The binder, an antibody Fv, covered a largely helical surface of an anti-anti-sigma factor from an Acidobacteriota bacterium, where hydrophobic side chains lay beside basic ones. Neither the structures nor the binding outcomes rested on experiment; all were computed predictions.

Target sequence: MIEKQIADGVITLTVKQDVVATAGVQLKSELMAIIVDDYDQYILDFDQVNSIDSSGVGVLIAAQNDLGRRGNKLKVTNVSAPIHKMFRIMRLDKHFDIEPK

Starting binder: VH: QVQLVQSGAEVKKPGASVKVSCKASGYTSSFILIHWVRQAPGQGLEWMGETNILIDEVTYNEKFKGKATMTRDTSTSTAYMELSSLRSEDTAVYYCTILDFGRLSLQYWGQGTLVTVSS VL: DIVMTQTPLSLSVTPGQPASISCRSSQSLDDDDDDHGLEWYLQKPGQSPKLLIYKVSTLQSGVPDRFSGSGSGTGFTLKISRVEAEDVGVYYCFQADYLPLTFGGGTKLEIK

Predicted complex (target, then binder):
Amino acid sequence: MIEKQIADGVITLTVKQDVVATAGVQLKSELMAIIVDDYDQYILDFDQVNSIDSSGVGVLIAAQNDLGRRGNKLKVTNVSAPIHKMFRIMRLDKHFDIEPK
Amino acid sequence: QVQLVQSGAEVKKPGASVKVSCKASGYTSSFILIHWVRQAPGQGLEWMGETNILIDEVTYNEKFKGKATMTRDTSTSTAYMELSSLRSEDTAVYYCTILDFGRLSLQYWGQGTLVTVSS
Amino acid sequence: DIVMTQTPLSLSVTPGQPASISCRSSQSLDDDDDDHGLEWYLQKPGQSPKLLIYKVSTLQSGVPDRFSGSGSGTGFTLKISRVEAEDVGVYYCFQADYLPLTFGGGTKLEIK
């Protein structure tokens, strides 16, 4: 579900499917296992993500909370317009970095 | 069924404080933002601020910073708004309202709490 | 702050006739999301506000299809195709796109 690329201390995680229902559980497992390792920057690429539910949002918040304890910040890139709007309404742009497509 | 039940009407003197409660019943897993809205007698609606349940943060309308303090108790599913240093212009009905995940809009409203400030 | 200006301030409508309420924002509500948080609320006499329309034109569950919303940019409209006695109250537009969130000043609808 995640493709991982590491270059110059930056880890980029490309999410390969929508983050809804059971996919959120899978994303949590993979993401939390990866972010235990130290990197200079953590990028979650949403280019292929068209939908996210409340459990999926909870996964992103949990990942940011873990990263934040170590002084790091999650960056979510290539966010579609509908998802970007959802994140802004939830004020998540104050919690982690969001880059629209 | 989701219900928001607010505390009863209050009559206060200038300089006093009041704490309005808003208790949610039903389900809360889809609730994201708790908003407070005031309506002075014969006037329109005015947004005062919000508590974000997901990240546990409060955002105030600048007009009400220092006047209003918004808190919540997760164990009782109750939100609070305290108004300090009450003045006659603080006389209003105060509503709590909740934005849920599905619509991302103010779906659920409390019945309102009238706060009257008079000498 | 985005000022939401409603017109008219009041309407008196014969039952069965149409009504139209305008809401104008001081800044465009269009953004890179192209999905506006423009909403309409009805406050019936003695009641809390009730959501009618969200995302400019989407009817809330239980709202009759005689209500419709439209608009973009700075101009938005609520229409009632046939006014009924239960429609009496004050209508508010609301923008949820930009902090601080702001309501329109309200439009009072009455029956002739």
């Amino acid at each position: 579900m995640i493709e991982k690329q590491i270059a110059d201390g930056v880890i980029t995680l490309t999410v390969k499917q929508d983050v809804v229902a059971t996919a959120g559980v899978q994303l949590k497992s993979e993401l939390m296992a990866i972010i235990v390792d130290d990197y200079d920057q953590y990028i979650l690429d949403f280019d292929q993500v068209n939908s996210i539910d409340s459990s999926g949002v909870g996964v992103l918040i949990a990942a940011q909370n873990d990263l934040g304890r170590r002084g790091n910040k999650l960056k979510v890139t290539n966010v579609s317009a509908p998802i970007h709007k959802m994140f802004r309404i939830m004020r998540l742009d104050k919690h982690f970095d969001i880059e629209p497509k | 069924q989701v219900q928001l039940v607010q505390s009863g009407a209050e009559v206060k003197k200038p300089g006093a404080s009041v704490k309005v409660s808003c208790k949610a019943s039903g389900y809360t897993s889809s609730f994201i933002l708790i908003h407070w809205v005031r309506q002075a007698p014969g006037q329109g609606l005015e947004w005062m601020g919000e508590t974000n349940i997901l990240i546990d943060e409060v955002t105030y309308n600048e007009k009400f910073k220092g006047k209003a303090t918004m808190t919540r108790d997760t164990s009782t599913s109750t939100a609070y708004m305290e108004l300090s240093s009450l003045r006659s212009e603080d006389t209003a009905v105060y509503y709590c309202t909740i934005l849920d995940f599905g619509r991302l809009s103010l779906q659920y409203w409390g019945q309102g709490t009238l706060v009257t400030v008079s000498s | 702050d985005i000022v939401m200006t409603q017109t008219p301030l009041s309407l008196s409508v014969t039952p069965g006739q149409p009504a139209s309420i305008s809401c104008r924002s001081s800044q465009s509500l269009d953004d890179d999301d192209d999905d506006h948080g423009l909403e309409w609320y009805l406050q019936k006499p003695g009641q809390s506000p009730k959501l009618l329309i969200y995302k400019v034109s989407t009817l809330q569950s239980g709202v009759p299809d005689r209500f419709s919303g439209s608009g973009s940019g700075t101009g938005f409209t609520l229409k009632i195709s046939r006014v009924e006695a239960e429609d009496v109250g004050v209508y508010y537009c609301f923008q949820a796109d930009y902090l601080p969130l702001t309501f329109g000043g309200g439009t009072k609808l009455e029956i002739k």

Numbering runs sequentially along each chain. Binder residues are marked heavy or light, and unmarked residues belong to the target. Each design was made from the current lead, initially the starting binder, and compared with it.

Against the current lead, heavy Leu54Trp + light Leu99Lys was predicted to leave binding about unchanged. Heavy Leu54 had rested on Ile61, and the tryptophan also reached Ser54, Val57, Met90 and Leu92. Light Lys99 kept the leucine's contact with Arg91 but brought a like charge close to it. Added packing and repulsion may have cancelled, or neither may have mattered much.

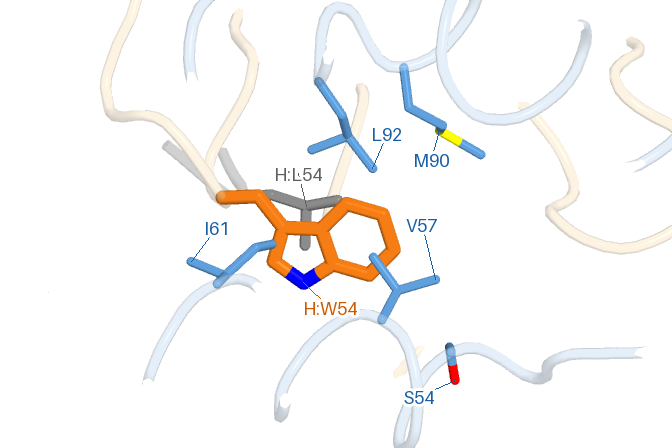
Heavy Leu54Trp is shown with the old side chain gray, the new one orange, and target Ser54, Val57, Ile61, Met90 and Leu92 blue. Throughout, dashed lines are the polar contacts of just the one model drawn; only those that persist from model to model count as bonds in the text.

Light Leu99Val alone left the modelled interaction with the target much as it was. The shorter valine only grazed Arg91, suggesting that the leucine's packing there contributed little.

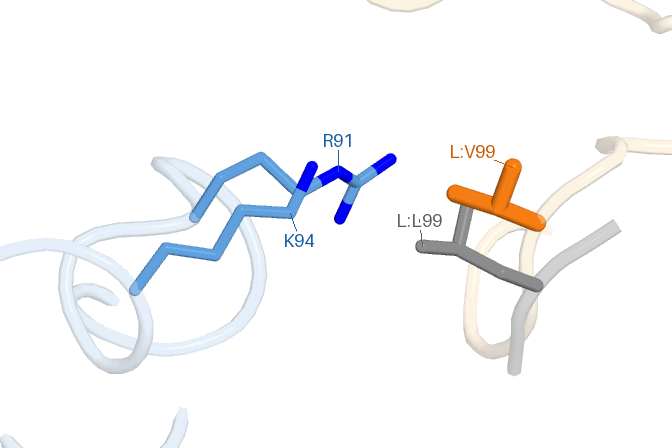
Light Leu99Val is shown with target Arg91 and Lys94.

With heavy Asn52Ser + heavy Phe101Asn, the binder was expected to grip the target less well. Heavy Phe101 had lain across Asp53, Ser54, Val57, Met86 and Met90, whereas the small, polar asparagine merely brushed Ser54 and Met90. Heavy Ser52 lost the hydrogen bond to the Met90 backbone. Either loss could have been responsible.

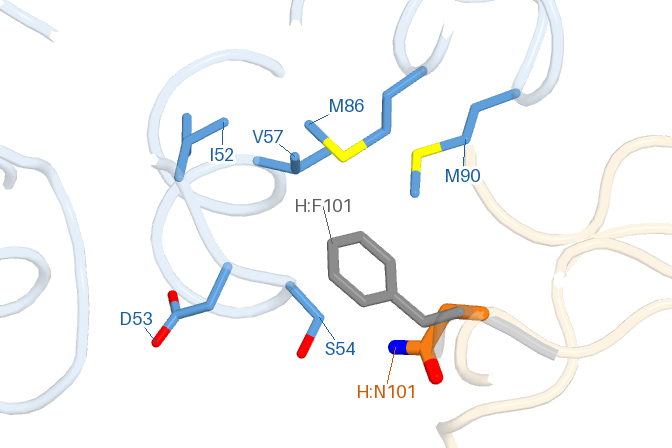
Heavy Phe101Asn is shown with target Ser54, Val57, Met86 and Met90.

Swapping in light Gly37Asn gave predicted binding like that of the current lead. The glycine had skimmed Lys85, and the asparagine extended to Ile89 without engaging either firmly.

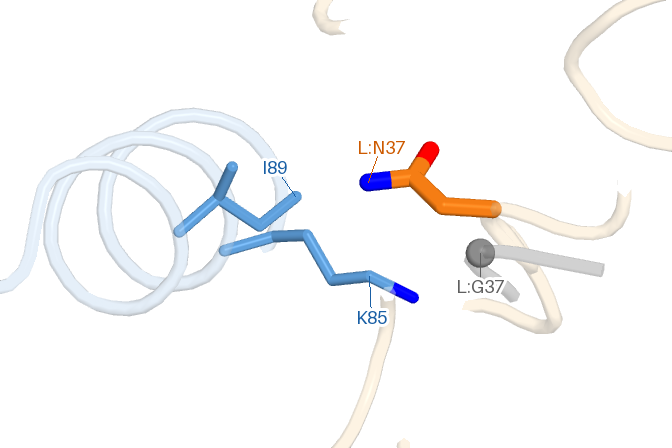
Light Gly37Asn is shown with target Lys85 and Ile89.

The heavy Leu33Tyr variant was set against the current lead, and its computed binding was inferior. The leucine had made only glancing contact with Ile89, while the tyrosine pressed against Met90 and Arg91. These added contacts did not explain the decline, although the ring may have been too bulky for the site.

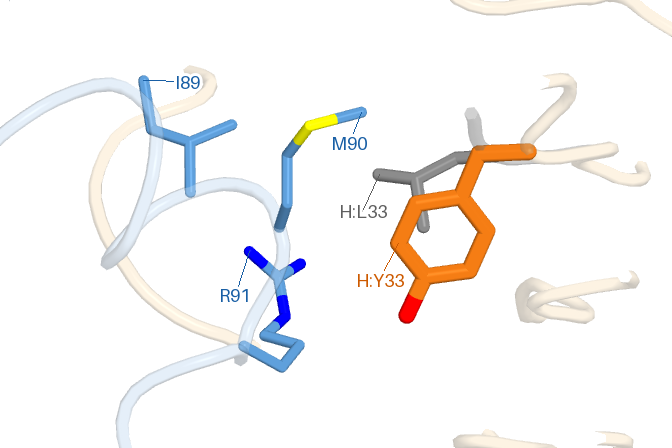
Heavy Leu33Tyr is shown with target Ile89, Met90 and Arg91, the old binder overlaid on the new pose.

Light Asp34Gly + light Asp97Glu was predicted to favor binding, and this design became the current lead. Light residue 34 had no stable target contact in either form. Light Asp97 had formed a salt bridge with Lys85, and the longer glutamate reached Arg88 as well. That reach may have helped, as may a more flexible loop, but the mutations were not separated.

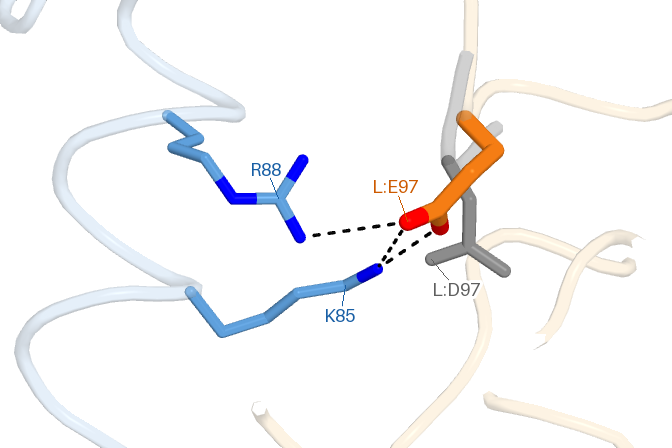
Light Asp97Glu is shown with target Lys85 and Arg88.

Relative to this new lead, heavy Leu54Tyr was predicted to make a poorer binder. The leucine had covered Ile61 and Met90, but the tyrosine scarcely met Ile61. Since tryptophan had been accommodated here, lost hydrophobic packing was a likelier cause than size.

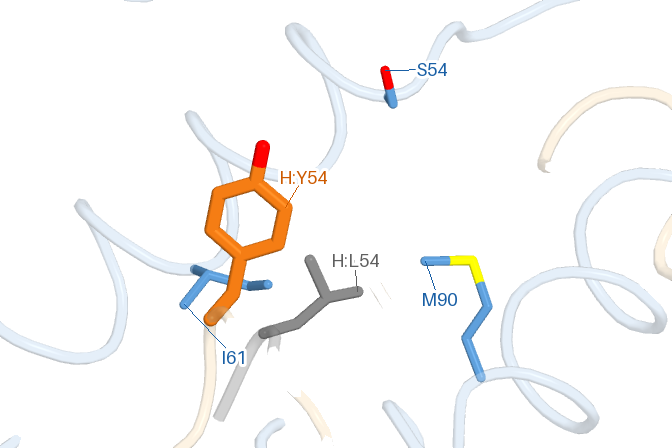
Heavy Leu54Tyr is shown with target Ser54, Ile61 and Met90.

Heavy Leu99Lys + heavy Phe101Glu weakened the modelled interaction. Heavy residue 99 stayed at the fringe of Ile89. Heavy Glu101 hydrogen-bonded to the side chain and backbone of Ser54 but gave up Val57, Met86 and Met90. Polar bonds probably could not replace that greasy contact, though the lysine's charge near Ile89 may also have carried a cost.

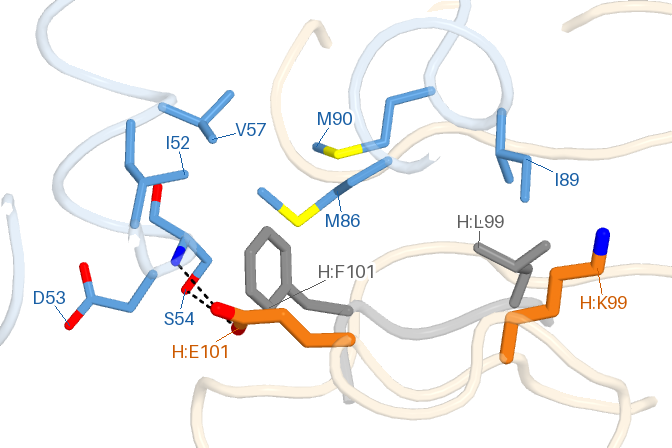
Heavy Phe101Glu + heavy Leu99Lys is shown with target Ser54, Val57, Met86, Ile89 and Met90.

With light Asp33Tyr, the predicted grip was about the same. The tyrosine retained the aspartate's contact with Ala81 and hydrogen bond to His84, but lost its contact with Lys85 and salt bridge to Arg88. Light Asp31 and light Glu97 also paired with those basic residues, perhaps making this charge dispensable.

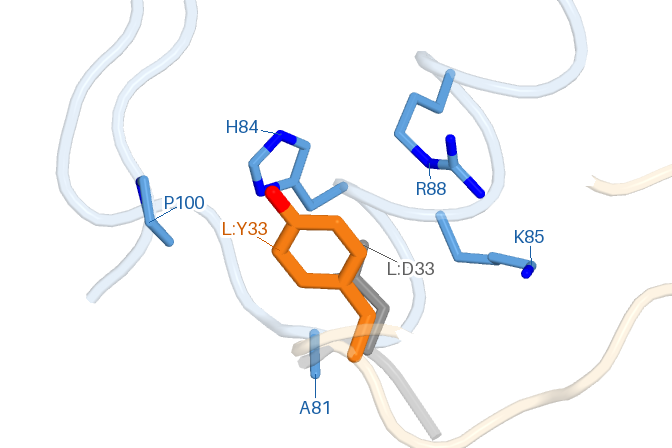
Light Asp33Tyr is shown with target Ala81, His84, Lys85 and Arg88.

Introducing heavy Phe101Val + light Glu97Asp left computed binding level with the current lead. The valine lost Asp53, Ser54 and Val57 yet still met Met86 and Met90, suggesting that nonpolar cover of the methionines mattered more than an aromatic ring. The restored aspartate bridged only to Lys85, which cast doubt on how much the glutamate had contributed to the earlier gain.

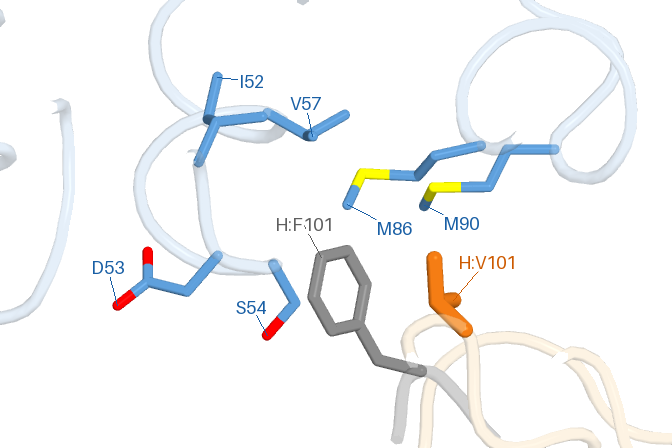
Heavy Phe101Val is shown with target Val57, Met86 and Met90.

When the heavy Leu104Ile + light Asp31Glu variant was compared with the current lead, its predicted binding was inferior. The isoleucine kept Ile89 but lost Met86. Light Glu31 lost the salt bridges to Lys85 and Arg88, while light Asp33 turned from His84 to pair with Lys85. Both mutations preserved chemistry, so altered shape was the probable cause, at either site or both.

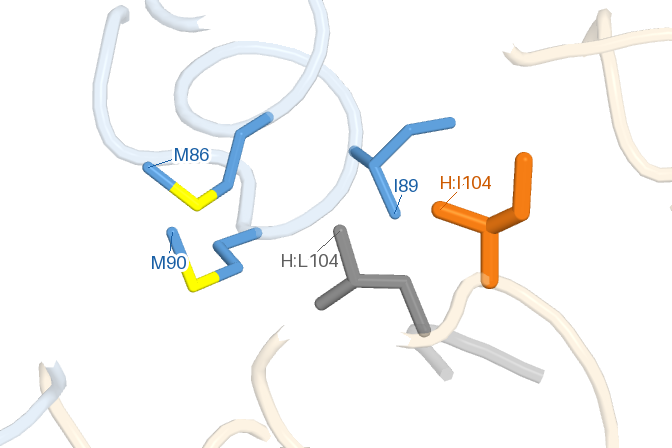
Heavy Leu104Ile is shown with target Met86, Ile89 and Met90.

Heavy Leu33Tyr + light Leu99Asp strongly disfavored binding in the prediction. The aspartate replaced packing against Arg91 with a salt bridge. The tyrosine lay against Met90 and hydrogen-bonded to its backbone, while heavy Asn52 lost its own bond there. Tyrosine alone had already been unfavorable, and the aspartate, despite its complementary charge, brought no rescue.

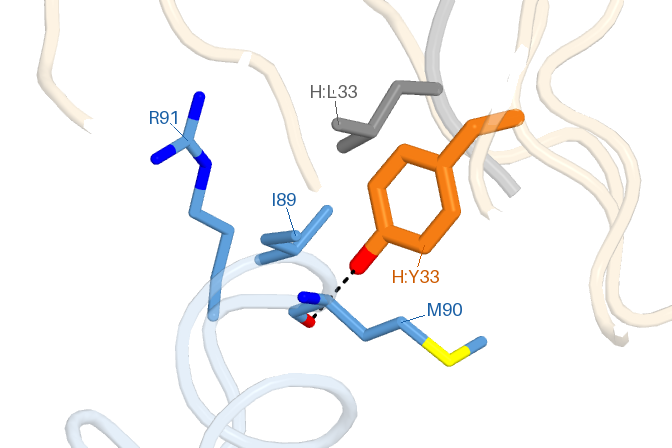
Heavy Leu33Tyr is shown with target Ile89, Met90 and Arg91.

Against the current lead, heavy Asn52Tyr + light Leu101Trp was expected to yield a poorer binder. The tyrosine preserved the hydrogen bond to the Met90 backbone, and the tryptophan settled against Ile89 where the leucine had only brushed Arg91. The contacts offered no clear explanation, though the larger rings may have crowded the interface.

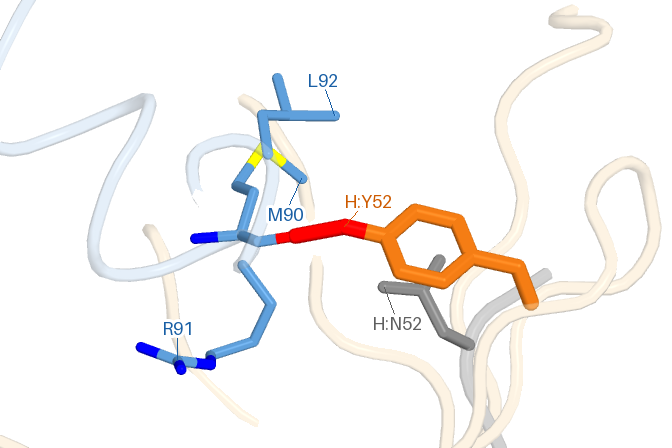
Heavy Asn52Tyr is shown with target Met90, Arg91 and Leu92.

Light Ala96Met strengthened the predicted interaction and was carried into the current lead. The alanine had made no lasting target contact, whereas the methionine reached Ile89, and heavy Leu54 gained contact with Val57. A long, flexible, nonpolar side chain plausibly suited the space beside Ile89.

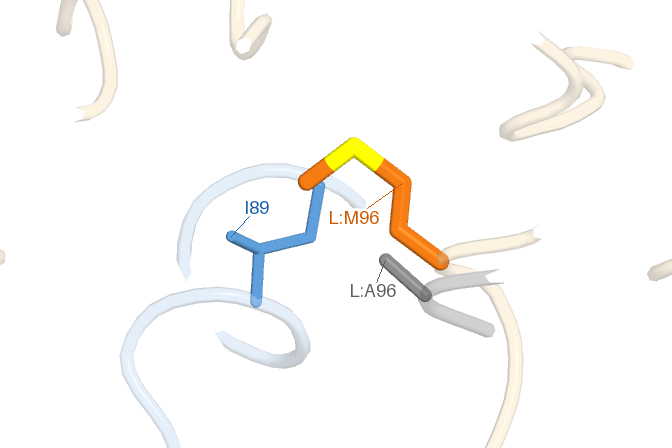
Light Ala96Met is shown with target Ile89.

With heavy Glu57Leu + heavy Phe101His, the modelled grip was far worse. The leucine exchanged a hydrogen bond to His95 for contact with Arg91. The histidine still met both methionines and bonded to the Ser54 backbone, but heavy Leu54 came away from Val57 and Met90, and heavy Ile55 from Ile61. A polar ring on this hydrophobic patch and the loosened neighboring loop may both have contributed.

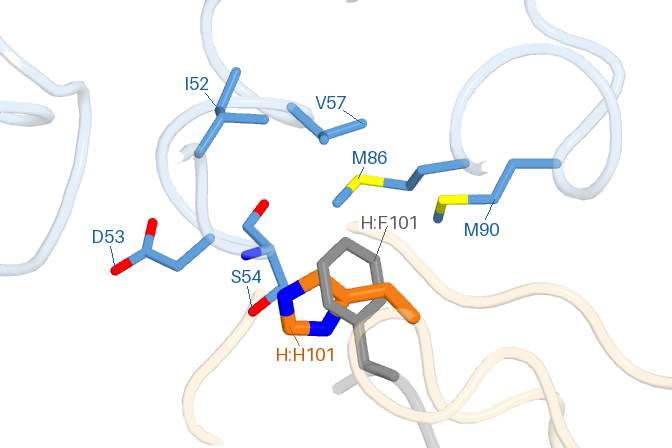
Heavy Phe101His is shown with target Ser54, Met86 and Met90.

Swapping in heavy Leu33Ile + light Gly37Met produced a stronger predicted binder, which became the current lead. The isoleucine kept the contact that the leucine by then made with Met90. The methionine lay along Lys85, whose aliphatic stem can accept nonpolar neighbors and which glycine and asparagine had hardly reached. The gain came although heavy Leu54 withdrew from Val57 and Met90, and it could not be assigned to one mutation.

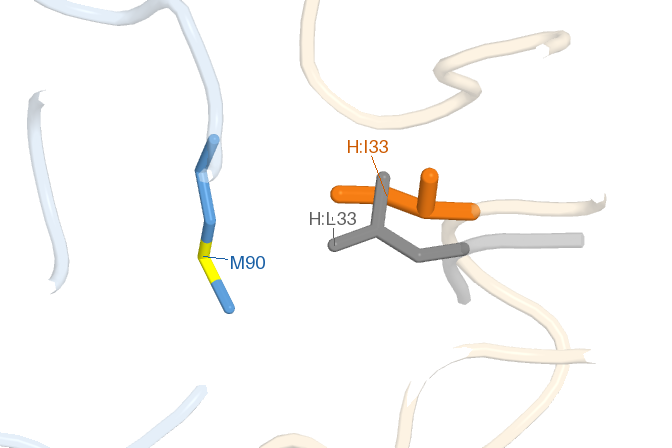
Heavy Leu33Ile is shown with target Met90.

The heavy Leu99Phe + light Asp31Asn variant was indistinguishable from the current lead in computed binding. The phenylalanine turned faint contacts with Ile89 and Met90 into firm ones, while the asparagine gave up the salt bridges to Lys85 and Arg88. Light Asp33 picked up a bridge to Lys85, which, with the added packing, may have offset the loss.

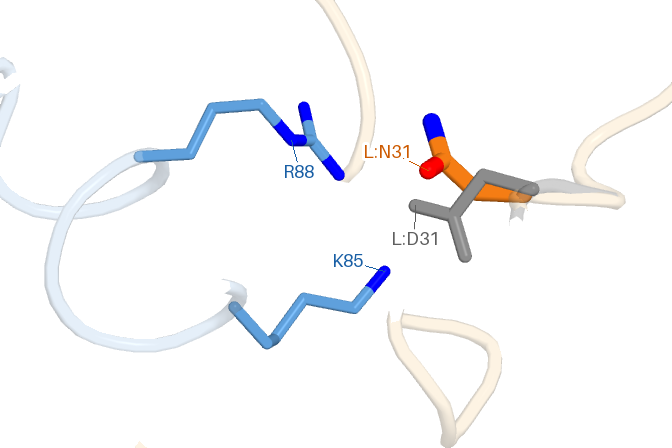
Light Asp31Asn is shown with target Lys85 and Arg88.

The best design overall carried heavy Leu33Ile + light Asp34Gly + light Gly37Met + light Ala96Met + light Asp97Glu. It was predicted to bind far better than the starting binder, with a confidently modelled interface, although light Met96 was no longer among its firm contacts.

Final binder: VH: QVQLVQSGAEVKKPGASVKVSCKASGYTSSFIIIHWVRQAPGQGLEWMGETNILIDEVTYNEKFKGKATMTRDTSTSTAYMELSSLRSEDTAVYYCTILDFGRLSLQYWGQGTLVTVSS VL: DIVMTQTPLSLSVTPGQPASISCRSSQSLDDDDGDHMLEWYLQKPGQSPKLLIYKVSTLQSGVPDRFSGSGSGTGFTLKISRVEAEDVGVYYCFQMEYLPLTFGGGTKLEIK

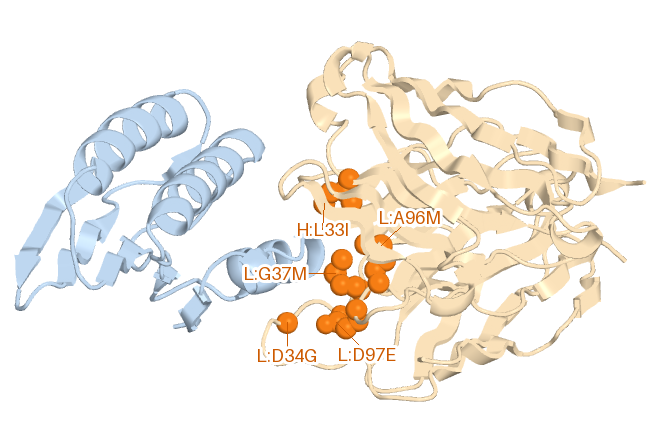
The final complex is shown with the target pale blue, the binder pale orange, and side chains that differ from the start as orange spheres.

The predictions favored nonpolar cover of Met86, Ile89 and Met90, supplied by phenylalanine at heavy 101 (valine was tolerated in one pairing), leucine at heavy 104 and isoleucine at heavy 33, with heavy Asn52 bonded to the Met90 backbone. They also favored methionine at light 96 and, alongside heavy Ile33, at light 37. Lys85 and Arg88 were met by acidic residues at light 31, 33 and 97, though individual salt bridges appeared expendable. Arg91 paired with heavy Glu50, and heavy Ile55 covered Ile61. The predictions argued against tyrosine at heavy 33 or 54 and, on the evidence of paired mutations, against polar or charged residues at heavy 101. Extra contacts alone did not ensure better predicted binding.